# Substitutions in a nanobody against a MerR-type helix-turn-helix protein

The target is an HTH merR-type domain-containing protein from Micromonosporaceae, and the sequence used may be one domain of it.

Target sequence: MPVNPRPTVDPPRRLRATDLAQAAGISVQQVRNYIDLGVLPPVERTASGYRIFTDDHAAALTVARQLAEGHGWARTRDIMRAAHAGDLEAVLAALDASHAEPASRDRAAQRRSLLRLRASAALYAYLQRLKLDVL

Starting nanobody (VHH): QVQLQESGGGLVQAGGSLRLSCAVSGISVSSLAGYWYRQAPGKQRELVAIIDRDGSTSYADSAKGRFTISRDNTKNTVYLQMDNLKPEDTAVYYCNANDDTDSYWGQGTQVTVSS

In silico complex, binder last:
Amino acid sequence: MPVNPRPTVDPPRRLRATDLAQAAGISVQQVRNYIDLGVLPPVERTASGYRIFTDDHAAALTVARQLAEGHGWARTRDIMRAAHAGDLEAVLAALDASHAEPASRDRAAQRRSLLRLRASAALYAYLQRLKLDVL
Amino acid sequence: QVQLQESGGGLVQAGGSLRLSCAVSGISVSSLAGYWYRQAPGKQRELVAIIDRDGSTSYADSAKGRFTISRDNTKNTVYLQMDNLKPEDTAVYYCNANDDTDSYWGQGTQVTVSS
Repeated sequence: MPVNPRPTVDPPRRLRATDLAQAAGISVQQVRNYIDLGVLPPVERTASGYRIFTDDHAAALTVARQLAEGHGWARTRDIMRAAHAGDLEAVLAALDASHAEPASRDRAAQRRSLLRLRASAALYAYLQRLKLDVL
Repeated sequence: QVQLQESGGGLVQAGGSLRLSCAVSGISVSSLAGYWYRQAPGKQRELVAIIDRDGSTSYADSAKGRFTISRDNTKNTVYLQMDNLKPEDTAVYYCNANDDTDSYWGQGTQVTVSS
């Protein structure tokens, strides 16, 4: 019995942590730190036990980094976990909790608001990739 | 030459506090994402806390509400304040720091929490 179900006619690309690191321009240890943070989708393993990643994991890495710039890592982890659990209501709740912070008119708060706007487009595209939010 | 040096470990009674320091030399700590990991005997190394370059933080569930990661750019140091320590916090604590291309590790500092 195979460990993984057979893919469709066009199977997803198989990636290693080094491929994710190269694509993101970061170290392999930084990729491992993101895995430990829990912001990536579930990871499949080969029969020999090493991890195999796909373009979905690369997309998750990209969106998580952008979300963290606008929302910080605690909220980003909550958002990504909810997305990977297929729980759109929990995604929206985590976003609402982040936006409940007191507003400030300083340049740091304005910059964070702009980063959150950019992250929203990335998050929307990622949710569409996961088939959770189709507008 | 980049070096990370941990300090501040030791023996402490349950309920006590310790502050770990990770002094960074050879690179500005403000350009790094800082991480604290720990490894207890016979267990896998686990992430405890992260502080990213923008100052945002996250914690493992076992650390939330008790541990605080912070950074002092003028001292080029990352800290882990550990409060309400429990015997299960006994481990070697490692500082890890990453820039865009490289990863750096300290040698670790022992924390032992007696009951």

The site is mostly helical, combining polar target residues such as Q29, Q30 and D36 with nonpolar L37, W73 and A74. The starting binder places CDR3 against Q29 and Q30, CDR2 against L37, W73 and A74, and framework residues against Q29, D36 and L37. Numbering runs sequentially along each chain and follows no antibody scheme.

All structures and binding outcomes here are computed predictions, not measurements. Each design is made from the best one so far, the incumbent, and compared with it.

## Design 1

The binder takes D to E at position 52 and N to F at position 98. Predicted binding is sharply reduced. In the incumbent, D52 rests against target W73 and N98 against target Q30, whereas the variant cannot be placed reliably. Either larger side chain might crowd its partner.

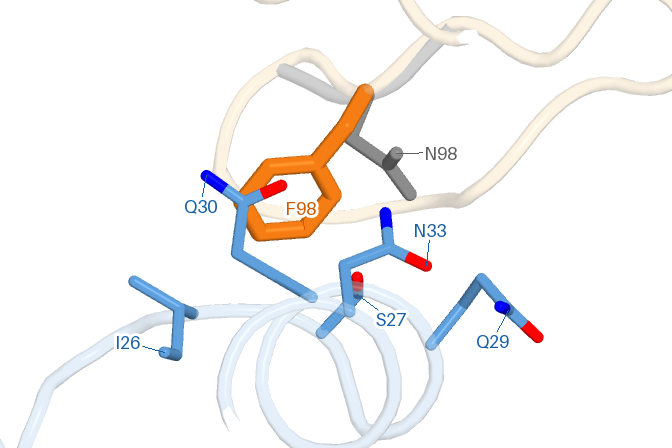
N to F at position 98 near target Q29, Q30 and N33, with the old side chain gray, the new one orange and target residues blue. Only one of the repeated predictions is pictured each time, with dashes for its possible hydrogen bonds; some don't hold up in repeat predictions, and the text doesn't count them.

## Design 2

S to N at position 56 and T to G at position 57, both in CDR2, score far below the incumbent. Binder S56 has no stable contact, and T57 only grazes target A74. The variant has no dependable pose, perhaps because glycine loosens the backbone.

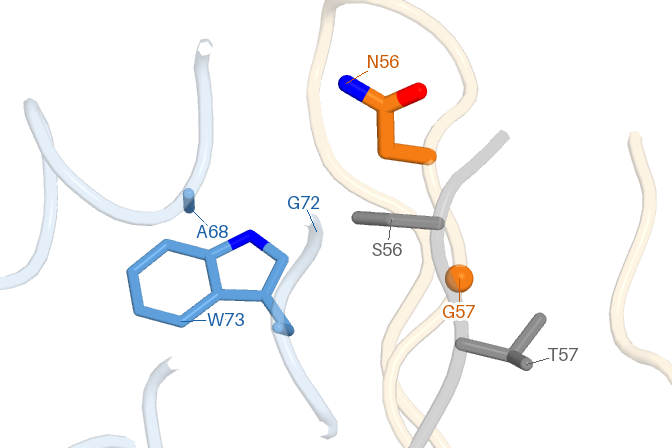
S to N at position 56 and T to G at position 57, with target A68, G72 and W73.

## Design 3

Y to D at position 59 is predicted to diminish binding. This CDR2 tyrosine just reaches target R77. An aspartate could in principle pair with arginine, but no credible pose emerges to support that.

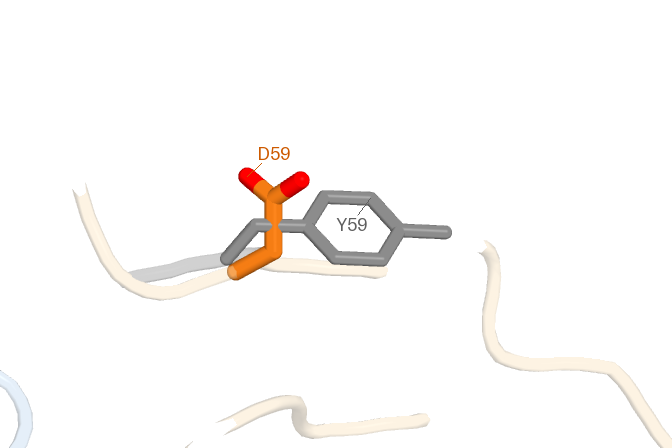
Y to D at position 59, with no target residue close enough to draw.

## Design 4

This design combines T to N at position 57, S to G at position 58 and N to R at position 98. The predicted effect is negative. Beforehand, binder T57 brushes target A74, S58 lies against it, and N98 meets target Q30. The new placement is uncertain, and no substitution can be singled out.

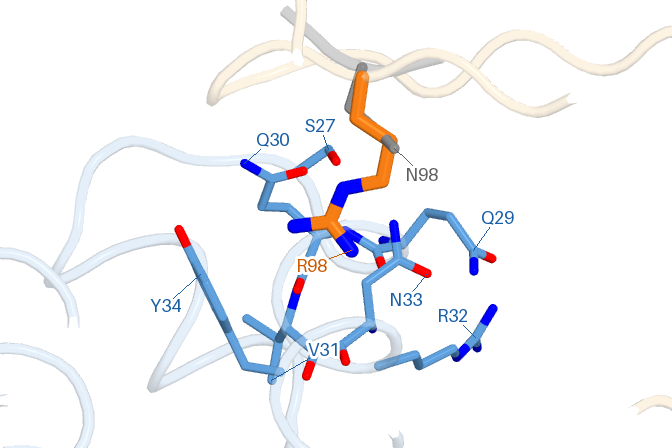
N to R at position 98, among target residues including Q29, Q30 and N33.

## Design 5

With D to P at position 52, N to G at position 96 and S to N at position 103, predicted binding is greatly reduced. The original residues meet target W73, N33 (lightly) and Q29, respectively. The variant finds no convincing pose; proline and glycine may disturb the shapes of CDR2 and CDR3.

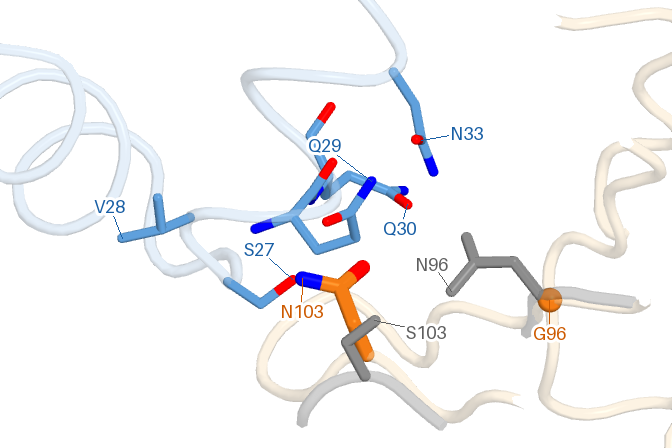
S to N at position 103 and N to G at position 96, near target Q29, Q30 and N33.

## Design 6

Y to I at position 59 scores below the incumbent. As with aspartate, the pose becomes uncertain, so a nonpolar replacement is no remedy. The tyrosine's faint contact with target R77 does not explain either loss.

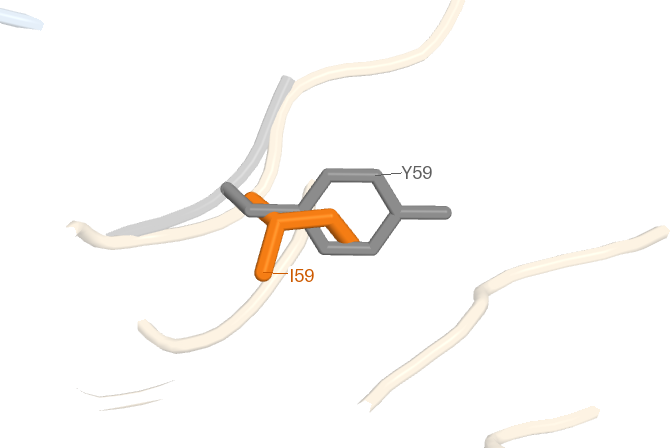
Y to I at position 59, with no target residue within drawing range.

## Design 7

D to A at position 52, Y to R at position 59 and T to A at position 101 have a strongly negative predicted effect. Binder D52 leans on target W73, while Y59 and T101 skim target R77 and S27. Lost packing or repulsion between arginines is plausible, but there is no trustworthy new pose to check.

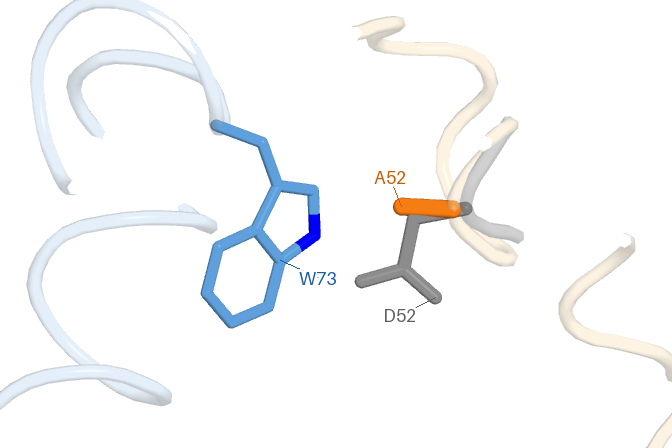
D to A at position 52, beside target W73.

## Design 8

S to T at position 103 is predicted to diminish binding. The CDR3 serine sits against target Q29, and the threonine variant cannot be positioned with confidence. There may be little room for a branched side chain here.

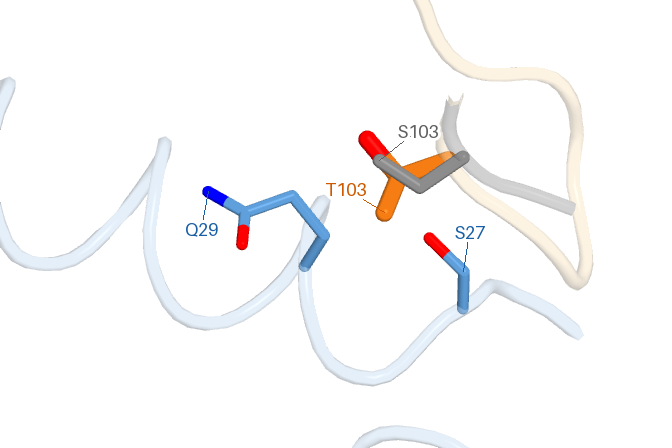
S to T at position 103, with target S27 and Q29.

## Design 9

R to A at position 53 is predicted to boost binding, and this design replaces the starting nanobody as the incumbent. Neither side chain at this CDR2 position touches the target consistently, so contacts leave the gain unexplained.

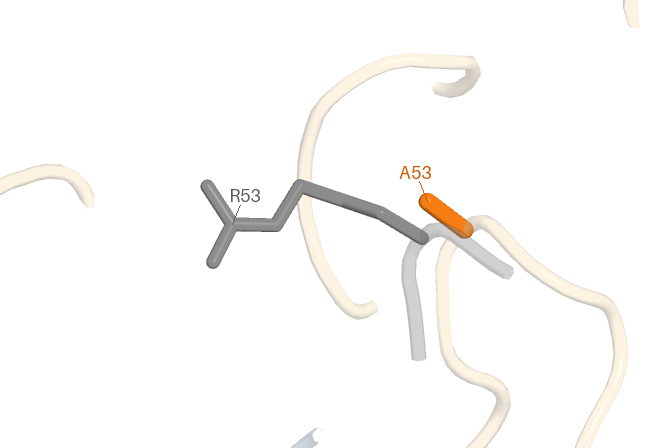
R to A at position 53, with no target residue near enough to show.

## Design 10

The substitutions are I to M at position 50 and T to R at position 101. Predicted binding is greatly improved, and both carry forward.

Binder I50 lies against target L37, A74 and R77, whereas M50 lies against L37 and W73. Flexible, unbranched methionine may fit the tryptophan ring better. In CDR3, the glancing contacts of T101 with target G25, S27 and Q30 give way to R101 resting on G25.

The pose also shifts. Binder Y35 leaves target L37, settles against Q30 and N33, and hydrogen-bonds to Q30. Binder L47 loses target R77, and binder D52 loses target G72. The gain may come from this reseating, and neither substitution can claim it alone.

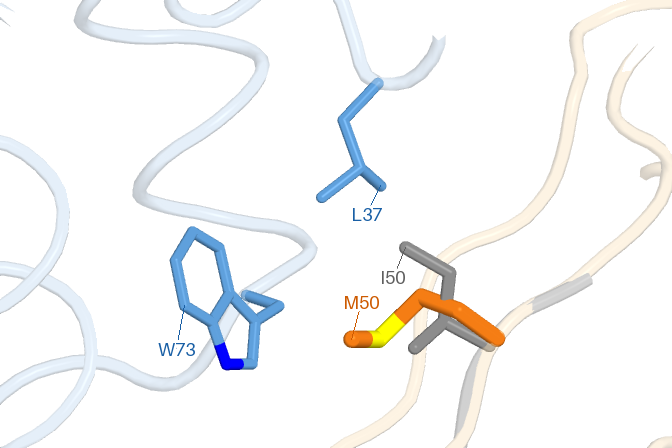
I to M at position 50, with target L37 and W73.

## Design 11

Y to F at position 59, D to E at position 100 and R to K at position 101 score far below the incumbent. Binder F59 lacks the tyrosine's light touch on target R77. Binder E100 grazes target G25, I26 and Q30, where D100 grazes G25, I26 and S27. Binder K101 gives up the packing against target G25 and only skims I26, S27 and Q30.

Although binder N98 gains a hydrogen bond to target N33, binder Y35 loses its bond and packing with target Q30, and binder Y37 its packing with N33. These conservative substitutions appear to unsettle the tyrosines elsewhere in the interface.

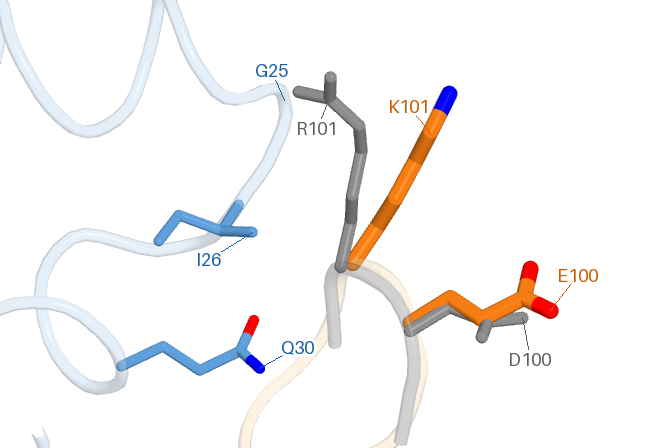
D to E at position 100 and R to K at position 101, with target G25, I26 and Q30.

## Design 12

This design has A to D at position 33, A to K at position 53 and S to A at position 58. It scores above the incumbent and takes its place.

In CDR1, A33 hardly reaches target Q30, but D33 hydrogen-bonds to it, a natural pairing of carboxylate and amide. Binder A58 keeps the serine's contact with target W73, K53 still has no steady partner, and M50 loses target L37. The new bond is a plausible cause, though not isolated. The presence of K53 also cautions against crediting design 9 to the removal of positive charge.

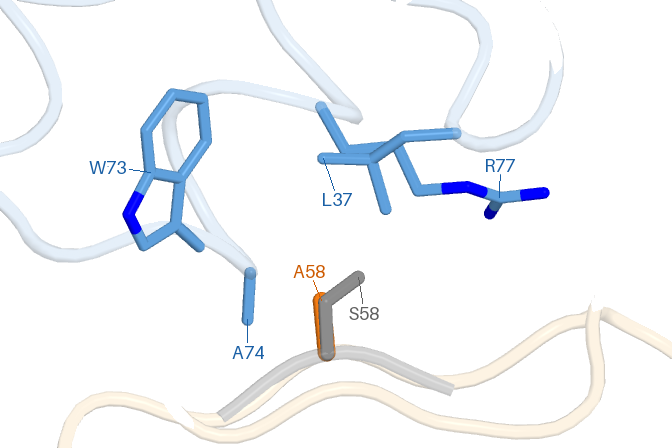
S to A at position 58, with target L37, W73, A74 and R77.

## Design 13

With Y to G at position 59, predicted binding is essentially unchanged, and the incumbent stays. A backbone hydrogen bond to target R77 replaces the tyrosine's marginal contact, while binder A58 and R101 gain packing against target A74 and G25, respectively. Target R77 loses both its salt bridge to binder D61 and its unfavorable closeness to binder K64. Gains and losses may cancel.

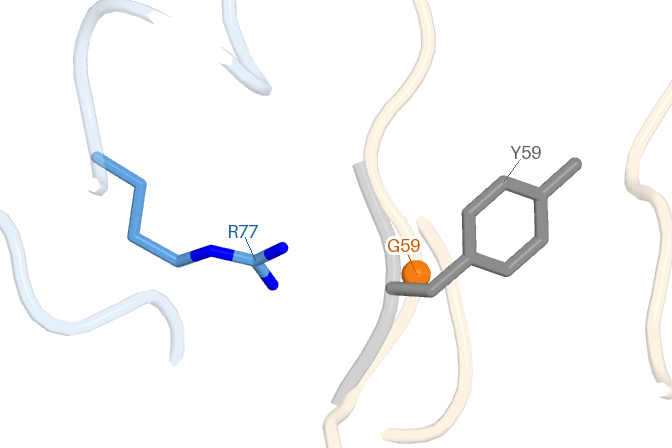
Y to G at position 59, beside target R77.

## Design 14

Y to L at position 35, T to N at position 57 and N to L at position 98 are predicted to diminish binding severely. Binder Y35 hydrogen-bonds to target Q30 and lies against Q30 and N33, while L35 meets L37 instead, as does M50. Binder N57 loses the threonine's backbone bond with target A74, and position 98 moves from target Q30 to N33. Leucine side chains cannot hydrogen-bond, which probably suits this amide-rich patch poorly.

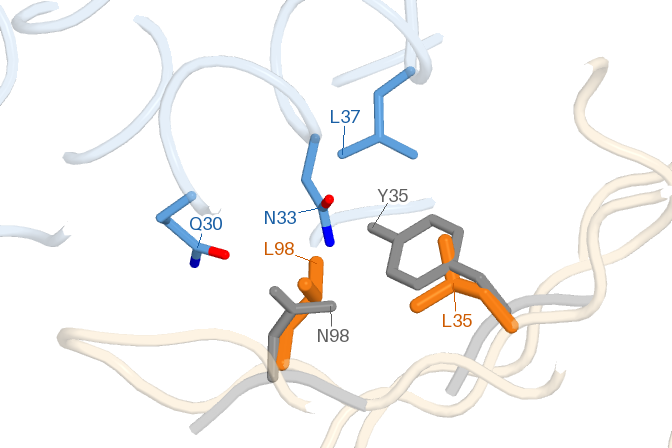
N to L at position 98 and Y to L at position 35, with target Q30, N33 and L37.

## Design 15

For T to V at position 57 with S to G at position 103, the predicted effect is roughly neutral, so neither is kept. Binder V57 preserves the backbone-to-backbone bond with target A74, suggesting that the threonine hydroxyl is dispensable. Binder G103 only brushes target S27 and Q29, where serine sits firmly against Q29.

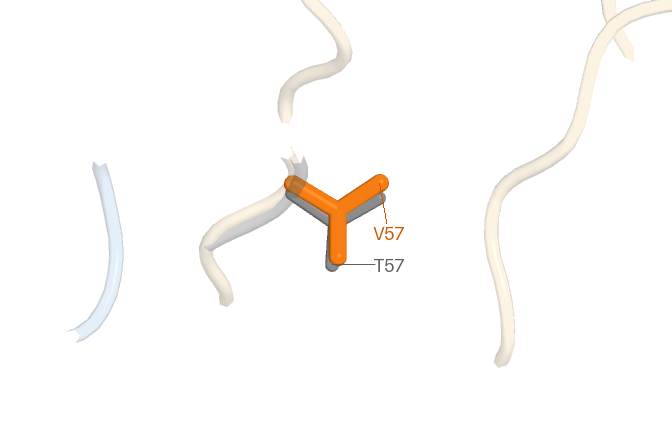
T to V at position 57, with no target residue close enough to appear.

## The resulting nanobody

Design 12 is the overall best, with a confidently modelled interface and predicted binding far above the start. It carries D33, M50, K53, A58 and R101.

Final sequence: QVQLQESGGGLVQAGGSLRLSCAVSGISVSSLDGYWYRQAPGKQRELVAMIDKDGSTAYADSAKGRFTISRDNTKNTVYLQMDNLKPEDTAVYYCNANDDRDSYWGQGTQVTVSS

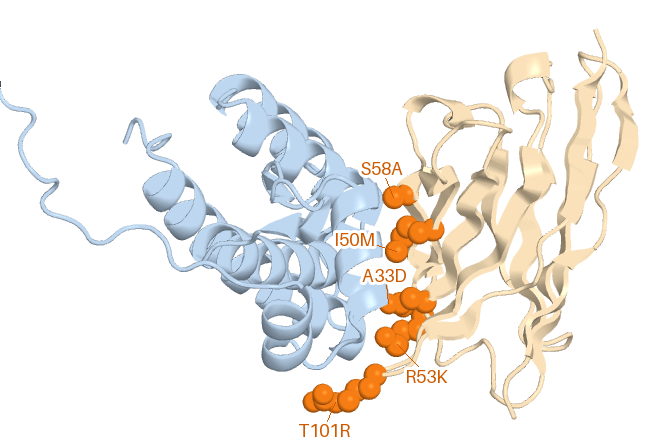
The whole final complex, with the target pale blue, the binder pale orange and side chains that differ from the start as orange spheres.

## What the predictions favor

Around target Q30, N33 and D36, the predictions favor side chains that hydrogen-bond. Binder D33 and Y35 bond to Q30, Y37 to N33 and D36, and N96 to N33. Close packing surrounds them, with binder N98 against target Q30, S103 and W105 against target Q29, and L47 against target D36 and L37.

At target W73, the favored arrangement is flexible M50, small A58 and hydrogen-bonding D52, with binder S56 bonding to the tryptophan's backbone. Binder T57 and D100 pair backbone to backbone with target A74 and S27, and valine appears tolerable at position 57. Acidic binder D61 complements target R77 and R81.

The predictions argue against threonine at position 103 and aspartate or isoleucine at position 59, at least in the starting nanobody. Replacing binder Y35, D52 or N98 also looks risky, although that evidence comes only from combined substitutions.